Mutating a minibinder against a Dermacentor F-box protein

The target was F-box only protein 41-like from Dermacentor, possibly a single domain of it.

Target sequence: MLGKCWPELQVLCIGGRNLTLASLCCILRSCVNLSSFEIDRGRDIDEGSAAVLAEAGLQRIQQLYLTHTVISPGAVMILHGGCPRLKNISVVLHRRDFDSSSAFSNFVAGFRALQQTAPFDTFVRLGFTDEQEYLAEEKK

Starting binder sequence: SEIRLRIYIDDYGEIEVEINGRDFEIRLRVKKSRAEKIIRELEKRFPDEAFREVIELLRELIKILLEEES

Predicted structure:
Amino acid sequence: MLGKCWPELQVLCIGGRNLTLASLCCILRSCVNLSSFEIDRGRDIDEGSAAVLAEAGLQRIQQLYLTHTVISPGAVMILHGGCPRLKNISVVLHRRDFDSSSAFSNFVAGFRALQQTAPFDTFVRLGFTDEQEYLAEEKK
Amino acid sequence: SEIRLRIYIDDYGEIEVEINGRDFEIRLRVKKSRAEKIIRELEKRFPDEAFREVIELLRELIKILLEEES
């Protein structure tokens, strides 16, 4: 943390493959009034990353958008348990975000199994971008 | 009262920034080699207190993103 808070920022979209977990945490700790957070083309989020992100600041937000950013079902469960203000997680992906067809199939199967169980049936939304609008576009 | 910021650095080092507030919008796209120069120019052109905090935040975010490019 750089010792300064940015209370005026309520909506942040940030991304790039170079964005580390440590940097995300620093940003989250500095943006204390953030209500909406989007990671665009970020690194994969596993259970460990999710726990760290929740403590750093995701526990304070209402909406998380993950665009071209893969999150595991276990990580979703961690965020659900650790982020009481989070209304839902919107995940938008392309098949090219996966290293292989088997990685894609395993992800879809795992996420589908998660979504068959309340409360995750409404907590997470999964979409694919082949013909969908990109949530990173800011039409407000 | 609501500030919305989008910042992204692509694989080729192009920095895209969009800042929206109630009464202003800043959009820019620059190469990372020019990022510090552009931030200094923004500080000179927008010295008002309303923009100062937003530009300082932008500088800190770009600094973080560029340092991770190594």
């Amino acid at each position: 943390m750089l010792g300064k808070c940015w209370p005026e920022l309520q909506v942040l979209c940030i991304g790039g493959r170079n964005l580390t977990l440590a940097s995300l945490c620093c940003i989250l700790r500095s943006c204390v009034n953030l209500s909406s957070f989007e990671i665009d083309r970020g690194r994969d989020i596993d259970e460990g990353s999710a726990a760290v992100l929740a403590e750093a600041g995701l526990q304070r937000i209402q909406q998380l958008y993950l665009t071209h950013t893969v999150i595991s079902p276990g990580a979703v469960m961690i965020l659900h348990g650790g982020c009481p203000r989070l209304k839902n997680i919107s995940v938008v992906l392309h098949r090219r975000d996966f290293d292989s067809s088997s990685a894609f199939s395993n992800f879809v199967a795992g996420f589908r199994a998660l979504q068959q169980t309340a409360p995750f049936d409404t907590f997470v939304r999964l979409g694919f971008t082949d013909e969908q609008e990109y949530l990173a576009e800011e039409k407000k | 009262s609501e500030i919305r910021l989008r910042i992204y650095i692509d694989d080729y080092g192009e920095i895209e920034v969009e800042i929206n507030g109630r009464d202003f919008e800043i959009r820019l796209r620059v190469k990372k080699s020019r990022a510090e120069k552009i931030i200094r120019e923004l500080e000179k052109r927008f010295p008002d207190e309303a923009f100062r905090e937003v530009i300082e935040l932008l500088r800190e975010l770009i600094k973080i993103l560029l340092e991770e490019e190594s």

All structures and outcomes described here were predicted by computation, and none was measured in an experiment.

1. The first mutant changed Leu61 to Glu in the binder's second helix. The starting design could not be placed reliably on the target, so the leucine had no assignable partners. The mutation was predicted to weaken binding and was dropped. The mutant's placement was equally uncertain, leaving no contacts to explain the result, although a charge is generally costly where a hydrophobic side chain would be buried.

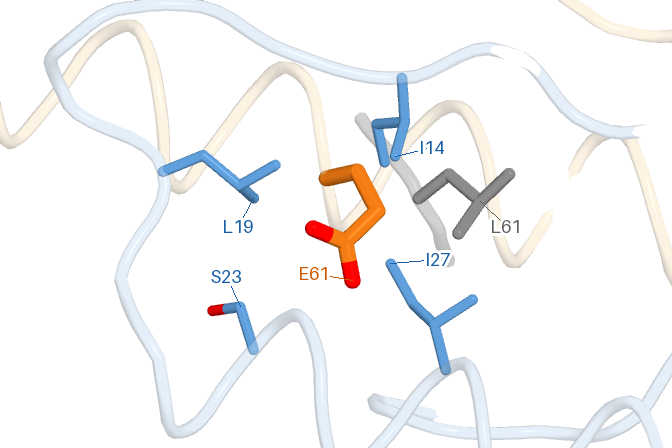
Binder Leu61 to Glu, with the old side chain in gray, the new one in orange, and target residues Ile14, Leu19, Ser23 and Ile27 in blue. Here and below, any dashes link polar atoms that lie close in one sampled model; a bond that most other predictions lack is treated as absent in the text.

2. In the binder's first strand, Arg6 to Gly removed a long, charged side chain whose partners were unknown. Predicted binding weakened, and the parent sequence was kept. No dependable complex emerged, but glycine makes a backbone more flexible and may have destabilized the strand.

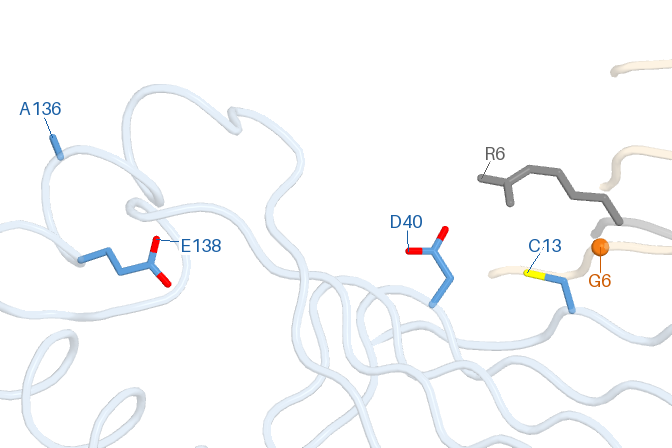
Binder Arg6 to Gly, shown with target Cys13, Asp40, Ala136 and Glu138.

3. Ile9 to Asn put a polar amide farther along the same strand, again at a position without defined contacts. This mutant was predicted to bind more weakly and was set aside. Its position on the target remained unresolved; the loss of a hydrophobic, strand-favoring residue is one possible cause.

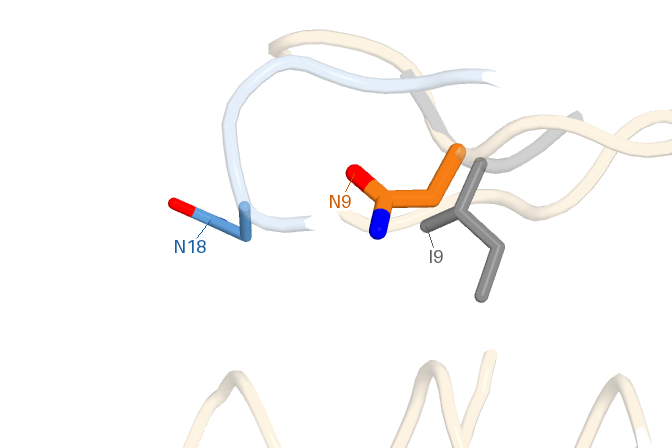
Binder Ile9 to Asn, shown with target Asn18.

4. Binder Ile7 to Phe replaced a branched side chain in the first strand, also without known partners, with a larger aromatic one. The change was predicted to weaken binding, so it was not retained. With neither complex well defined, contacts could not account for the difference.

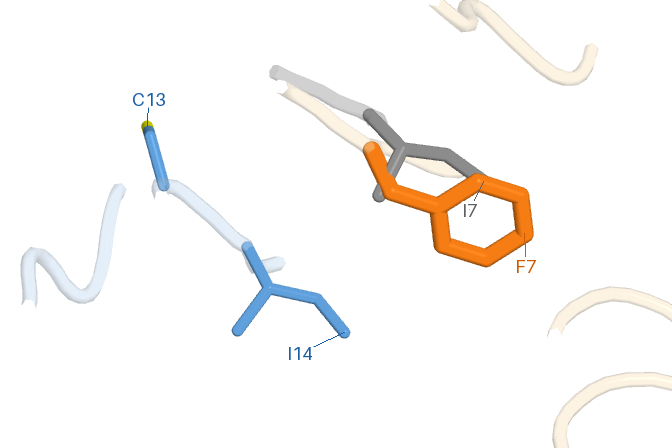
Binder Ile7 to Phe, shown with target Cys13 and Ile14.

5. Near the end of the binder's second helix, Glu68 to Leu exchanged an acidic residue of undetermined contacts for a hydrophobic one. Modelled binding was weaker, and the starting design remained the parent sequence. The mutant had no settled binding mode from which to draw a reason.

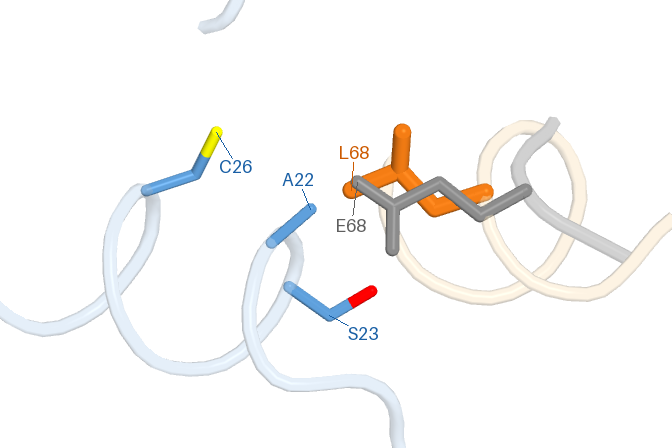
Binder Glu68 to Leu, with the old binder superimposed on the new pose beside target Ala22, Ser23 and Cys26.

6. Leu57 to Met introduced a longer, unbranched side chain into the binder's second helix, where the leucine had no identifiable partner. The mutation was predicted to strengthen binding greatly, and this mutant became the parent sequence. The binder now took up a defined position, with Met57 resting against target Trp6. Methionine is flexible and its polarizable sulfur interacts well with aromatic rings, so it may have fitted the indole in a way that branched leucine could not.

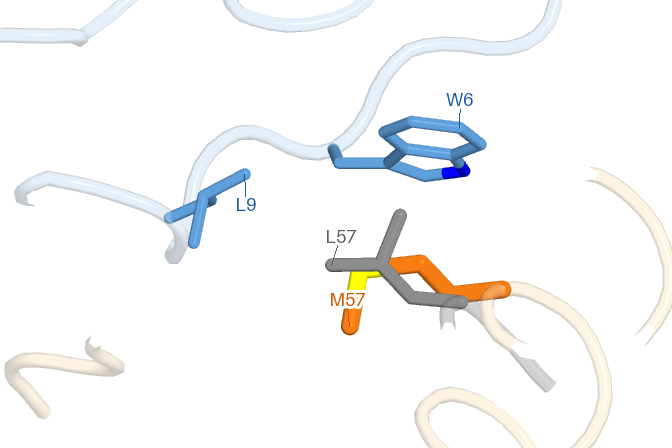
Binder Leu57 to Met, shown with target Trp6 and Leu9.

7. Glu53 to Arg reversed a charge in the binder's second helix, where the glutamate formed a salt bridge with target Lys4. Binding was predicted to weaken, and the parent sequence stood. Arg53 paired with target Glu8 instead, while binder Glu2 gained contact with target Val11. In this background, the new ion pair apparently did not repay the loss of the existing one.

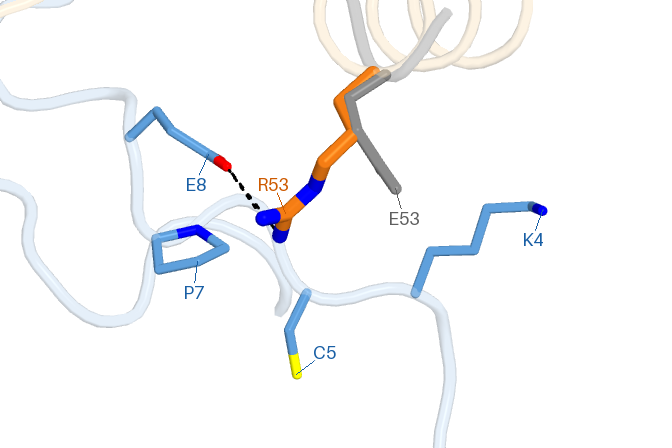
Binder Glu53 to Arg, shown with target Lys4, Cys5, Pro7 and Glu8.

8. This mutant combined Tyr8 to Phe in the first strand with Glu56 to Pro in the second helix. The tyrosine had lain against target Gly15, Gly16 and Arg41, whereas the glutamate only grazed target Lys4. Together the mutations were predicted to weaken binding severely, and both were discarded. The binder could no longer be placed with confidence. Proline lacks the amide hydrogen needed within a helix, and phenylalanine lacks tyrosine's hydroxyl, so either change could have contributed.

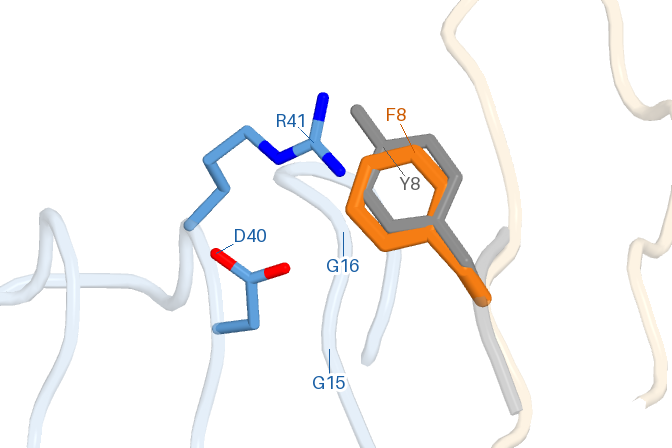
Binder Tyr8 to Phe, shown with target Gly15, Gly16, Asp40 and Arg41.

9. Binder Tyr8 to His, made alone, altered the ring that covered target Gly15, Gly16 and Arg41. Predicted binding fell sharply, and tyrosine was retained. Histidine reached only target Gly15. Glycines leave the backbone exposed for a broad ring to lie on, and the smaller, more polar imidazole probably covered this surface less well.

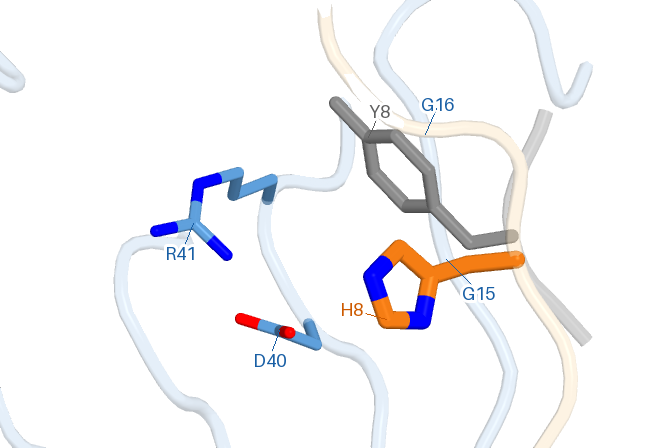
Binder Tyr8 to His, shown with target Gly15, Gly16, Asp40 and Arg41.

10. Ser1 to Thr at the binder's amino terminus was paired with Tyr8 to Pro. The serine had brushed target Glu8 and Gln10, and the tyrosine had met target Gly15, Gly16 and Arg41. The pair was predicted to weaken binding greatly and was not carried forward. No reliable arrangement of the complex remained. Proline both removes the aromatic ring and interrupts strand hydrogen bonding, making it the likelier cause, although its effect was not isolated.

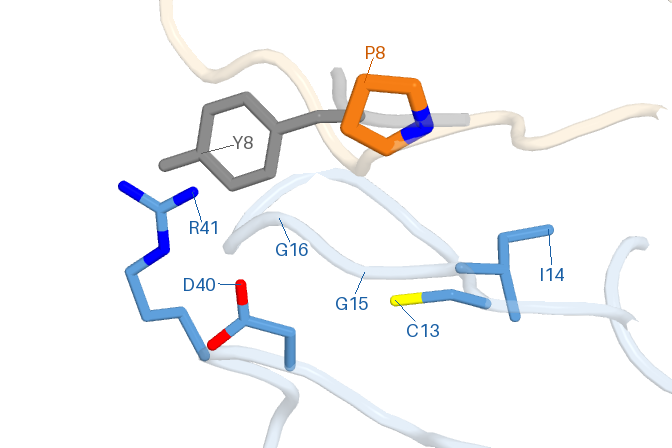
Binder Tyr8 to Pro, with the mutant superimposed on the earlier design's pose beside target Cys13 through Gly16, Asp40 and Arg41.

11. Four mutations came together: Arg4 to Tyr, Arg6 to Trp and Tyr8 to Arg in the first strand, and Glu68 to Ile in the second helix. Binder Arg4 had touched target Val11, binder Arg6 target Cys13, and binder Tyr8 target Gly15, Gly16 and Arg41. Binder Glu68 had lain against target Thr20 and Ser23, hydrogen bonding to both side chains and to the Thr20 backbone. Much weaker binding was predicted, and the set was rejected. The mutant lost its defined placement, so blame could not be apportioned. Crowding by the new rings, repulsion between binder Arg8 and target Arg41, and the lost hydrogen bonds were all plausible contributors.

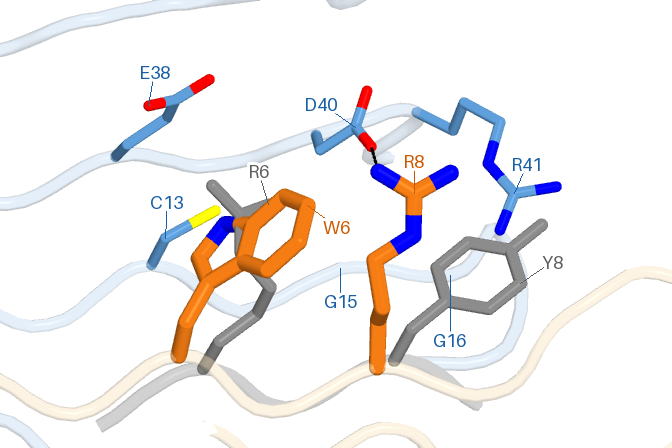
Binder Tyr8 to Arg and Arg6 to Trp, shown with target Cys13, Gly15, Gly16, Glu38, Asp40 and Arg41.

12. Ile3 to Leu in the first strand accompanied Glu68 to Phe in the second helix. The isoleucine had contacted target Glu8 and Leu9 and made backbone hydrogen bonds with target Glu8, Gln10 and Val11; the glutamate had hydrogen bonded to target Thr20 and Ser23. This combination was predicted to strengthen binding, and both mutations entered the parent sequence. Leu3 preserved the isoleucine's contacts, while Phe68 gave up the hydrogen bonds and settled against target Ala22 and Ser23. Those small helical residues may have offered a shallow surface suited to a flat ring, but a better fit of Leu3 could also have mattered.

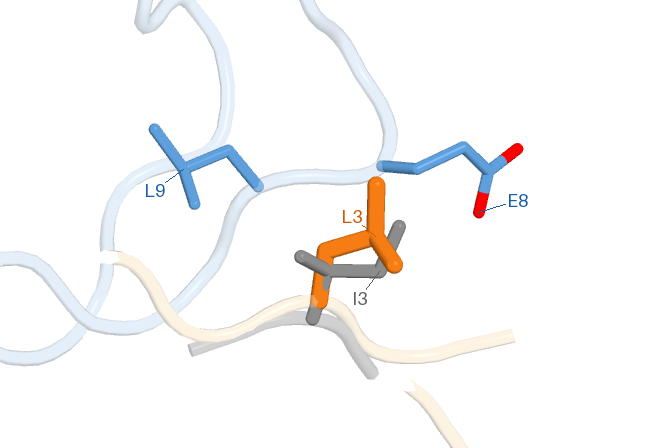
Binder Ile3 to Leu, shown with target Glu8 and Leu9.

13. The next mutant carried Leu5 to Ile in the first strand and Met57 to Ile in the second helix. The leucine had nestled against target Leu9 and Leu12, with its backbone bonded to target Val11 and Cys13, and the methionine had touched target Trp6. The mutations were predicted to weaken binding substantially, and neither was kept. Both isoleucines retained those partners, but contacts shifted elsewhere. Binder Leu3 and Asp11 lost their backbone hydrogen bonds to target Glu8 and Asn18, respectively, and binder Ile9 parted from target Leu19. Binder Phe68 gained target Cys26, while binder Arg6 approached the like charge of target Arg41. Branching close to the backbone, at either position, may have nudged the whole binder out of its fit.

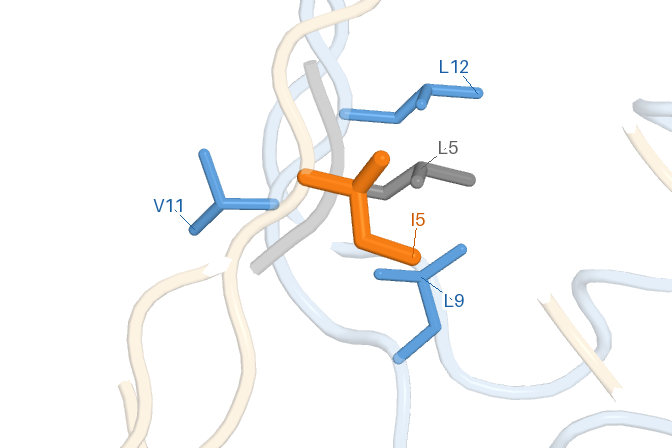
Binder Leu5 to Ile, shown with target Leu9, Val11 and Leu12.

14. Binder Tyr8 to His recurred in the updated parent sequence, where the tyrosine still lay over target Gly15, Gly16 and Arg41. It was predicted to weaken binding, though less severely than before, and was dropped. This time histidine kept only target Arg41, and the backbone hydrogen bond from binder Asp11 to target Asn18 disappeared. In both backgrounds, the smaller ring seemed unable to span the whole patch.

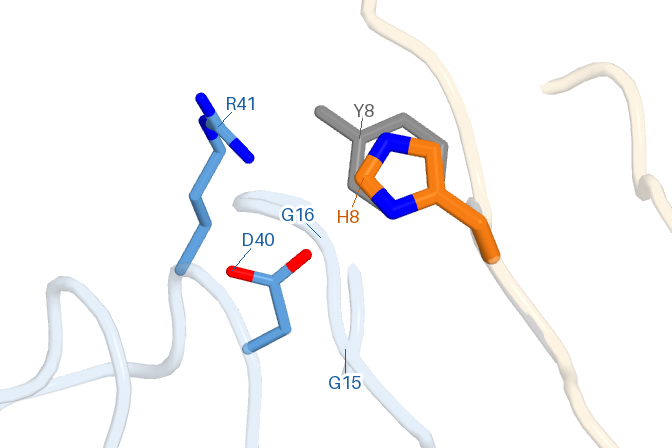
Binder Tyr8 to His, with target Gly15, Gly16, Asp40 and Arg41 alongside.

15. This mutant joined Arg6 to Lys in the first strand, Lys44 to Asn in the first helix, and Glu53 to Arg and Leu61 to Ile in the second. In the parent sequence, Arg6 only skimmed target Cys13, Leu61 touched target Trp6 and Ile27, and neither Lys44 nor Glu53 had a steady target partner. Stronger binding was predicted, and all four mutations were carried forward. Lys6 lay against target Cys13, Arg53 formed a salt bridge with target Glu8, and Asn44 made no lasting contact. Ile61 kept target Trp6 but lost Ile27, while binder Phe68 reached target Cys26. Unlike in mutant 7, Arg53 displaced no existing salt bridge, which may explain the contrast, although no single mutation could be credited.

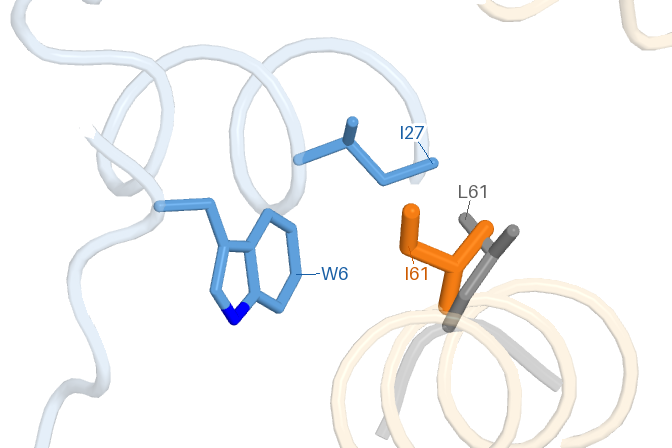
Binder Leu61 to Ile, shown with target Trp6 and Ile27.

16. Ser1 to Asp and Glu69 to Ile, at the binder's two ends, were combined with Tyr8 to Leu and Phe68 to Trp. The serine had made glancing contact with target Glu8, and the glutamate had no steady partner. The tyrosine had covered target Gly15, Gly16 and Arg41, and the phenylalanine target Ala22, Ser23 and Cys26. These changes were predicted to weaken binding greatly, leaving the parent sequence unchanged. Leu8 lost target Gly16, Trp68 traded target Cys26 for Thr20, Asp1 brushed target Gln10, and Ile69 found no partner. Binder Glu2 gained target Val11, and binder Glu60 and Ile64 met target Met1, but the backbone hydrogen bonds from binder Leu3 to target Glu8 and binder Asp11 to target Asn18 were lost. Poorer seating of the strand may have outweighed the added contacts.

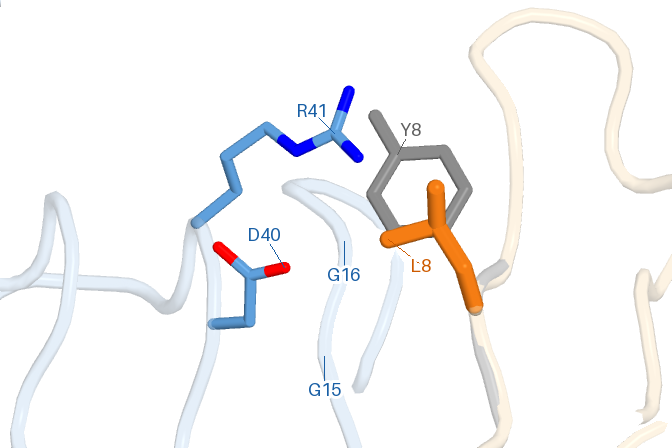
Binder Tyr8 to Leu, shown with target Gly15, Gly16, Asp40 and Arg41.

The best design was mutant 15, which had a confidently modelled interface and was predicted to bind far more strongly than the starting design. It carried Ile3 to Leu, Arg6 to Lys, Lys44 to Asn, Glu53 to Arg, Leu57 to Met, Leu61 to Ile and Glu68 to Phe.

Final binder sequence: SELRLKIYIDDYGEIEVEINGRDFEIRLRVKKSRAEKIIRELENRFPDEAFRRVIEMLREIIKILLEFES

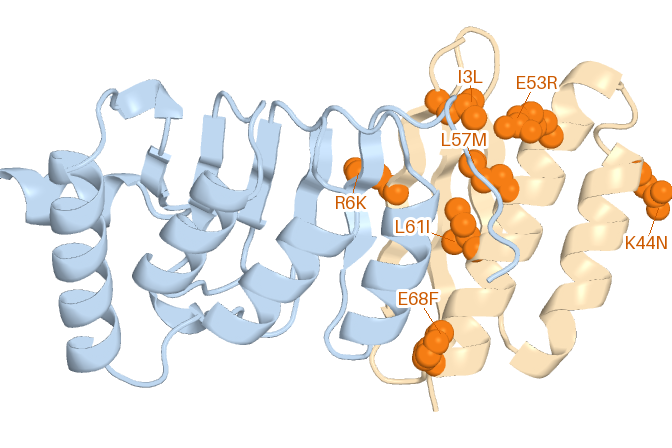
The final complex, with the target in pale blue, the binder in pale orange, and side chains that differ from the start as orange spheres.

Against this target, the predictions favor a binder that offers a strand and an adjacent helix. The backbones of binder Leu3, Leu5, Ile7 and Ile9 pair with the target from Glu8 to Gly15, while their hydrophobic side chains meet target Leu9, Leu12, Ile14 and Leu19. Binder Asp10 and Asp11 add backbone hydrogen bonds to target Asn18. At binder position 8, the preferred residue is tyrosine, broad enough to span target Gly15, Gly16 and Arg41.

On the helix, the predictions favor flexible Met57 against target Trp6, the only mutation that helped on its own, with binder Glu60 and Ile61 around the same ring. Hydrophobic binder Ile64, Leu65 and Phe68 cover the target helix at Ala22, Ser23, Cys26 and Ile27. Binder Arg53 can pair with target Glu8, but like Phe68 it appeared in an improved design only alongside other mutations.

The predictions argue against replacing binder Tyr8, putting proline or glycine into the contacting strand or helix, making binder positions 9 or 61 polar, and giving up an existing salt bridge for another. They also disfavor isoleucine at binder positions 5 and 57 together, a conservative pair of changes that kept its local contacts while hydrogen bonds were lost at both ends of the strand.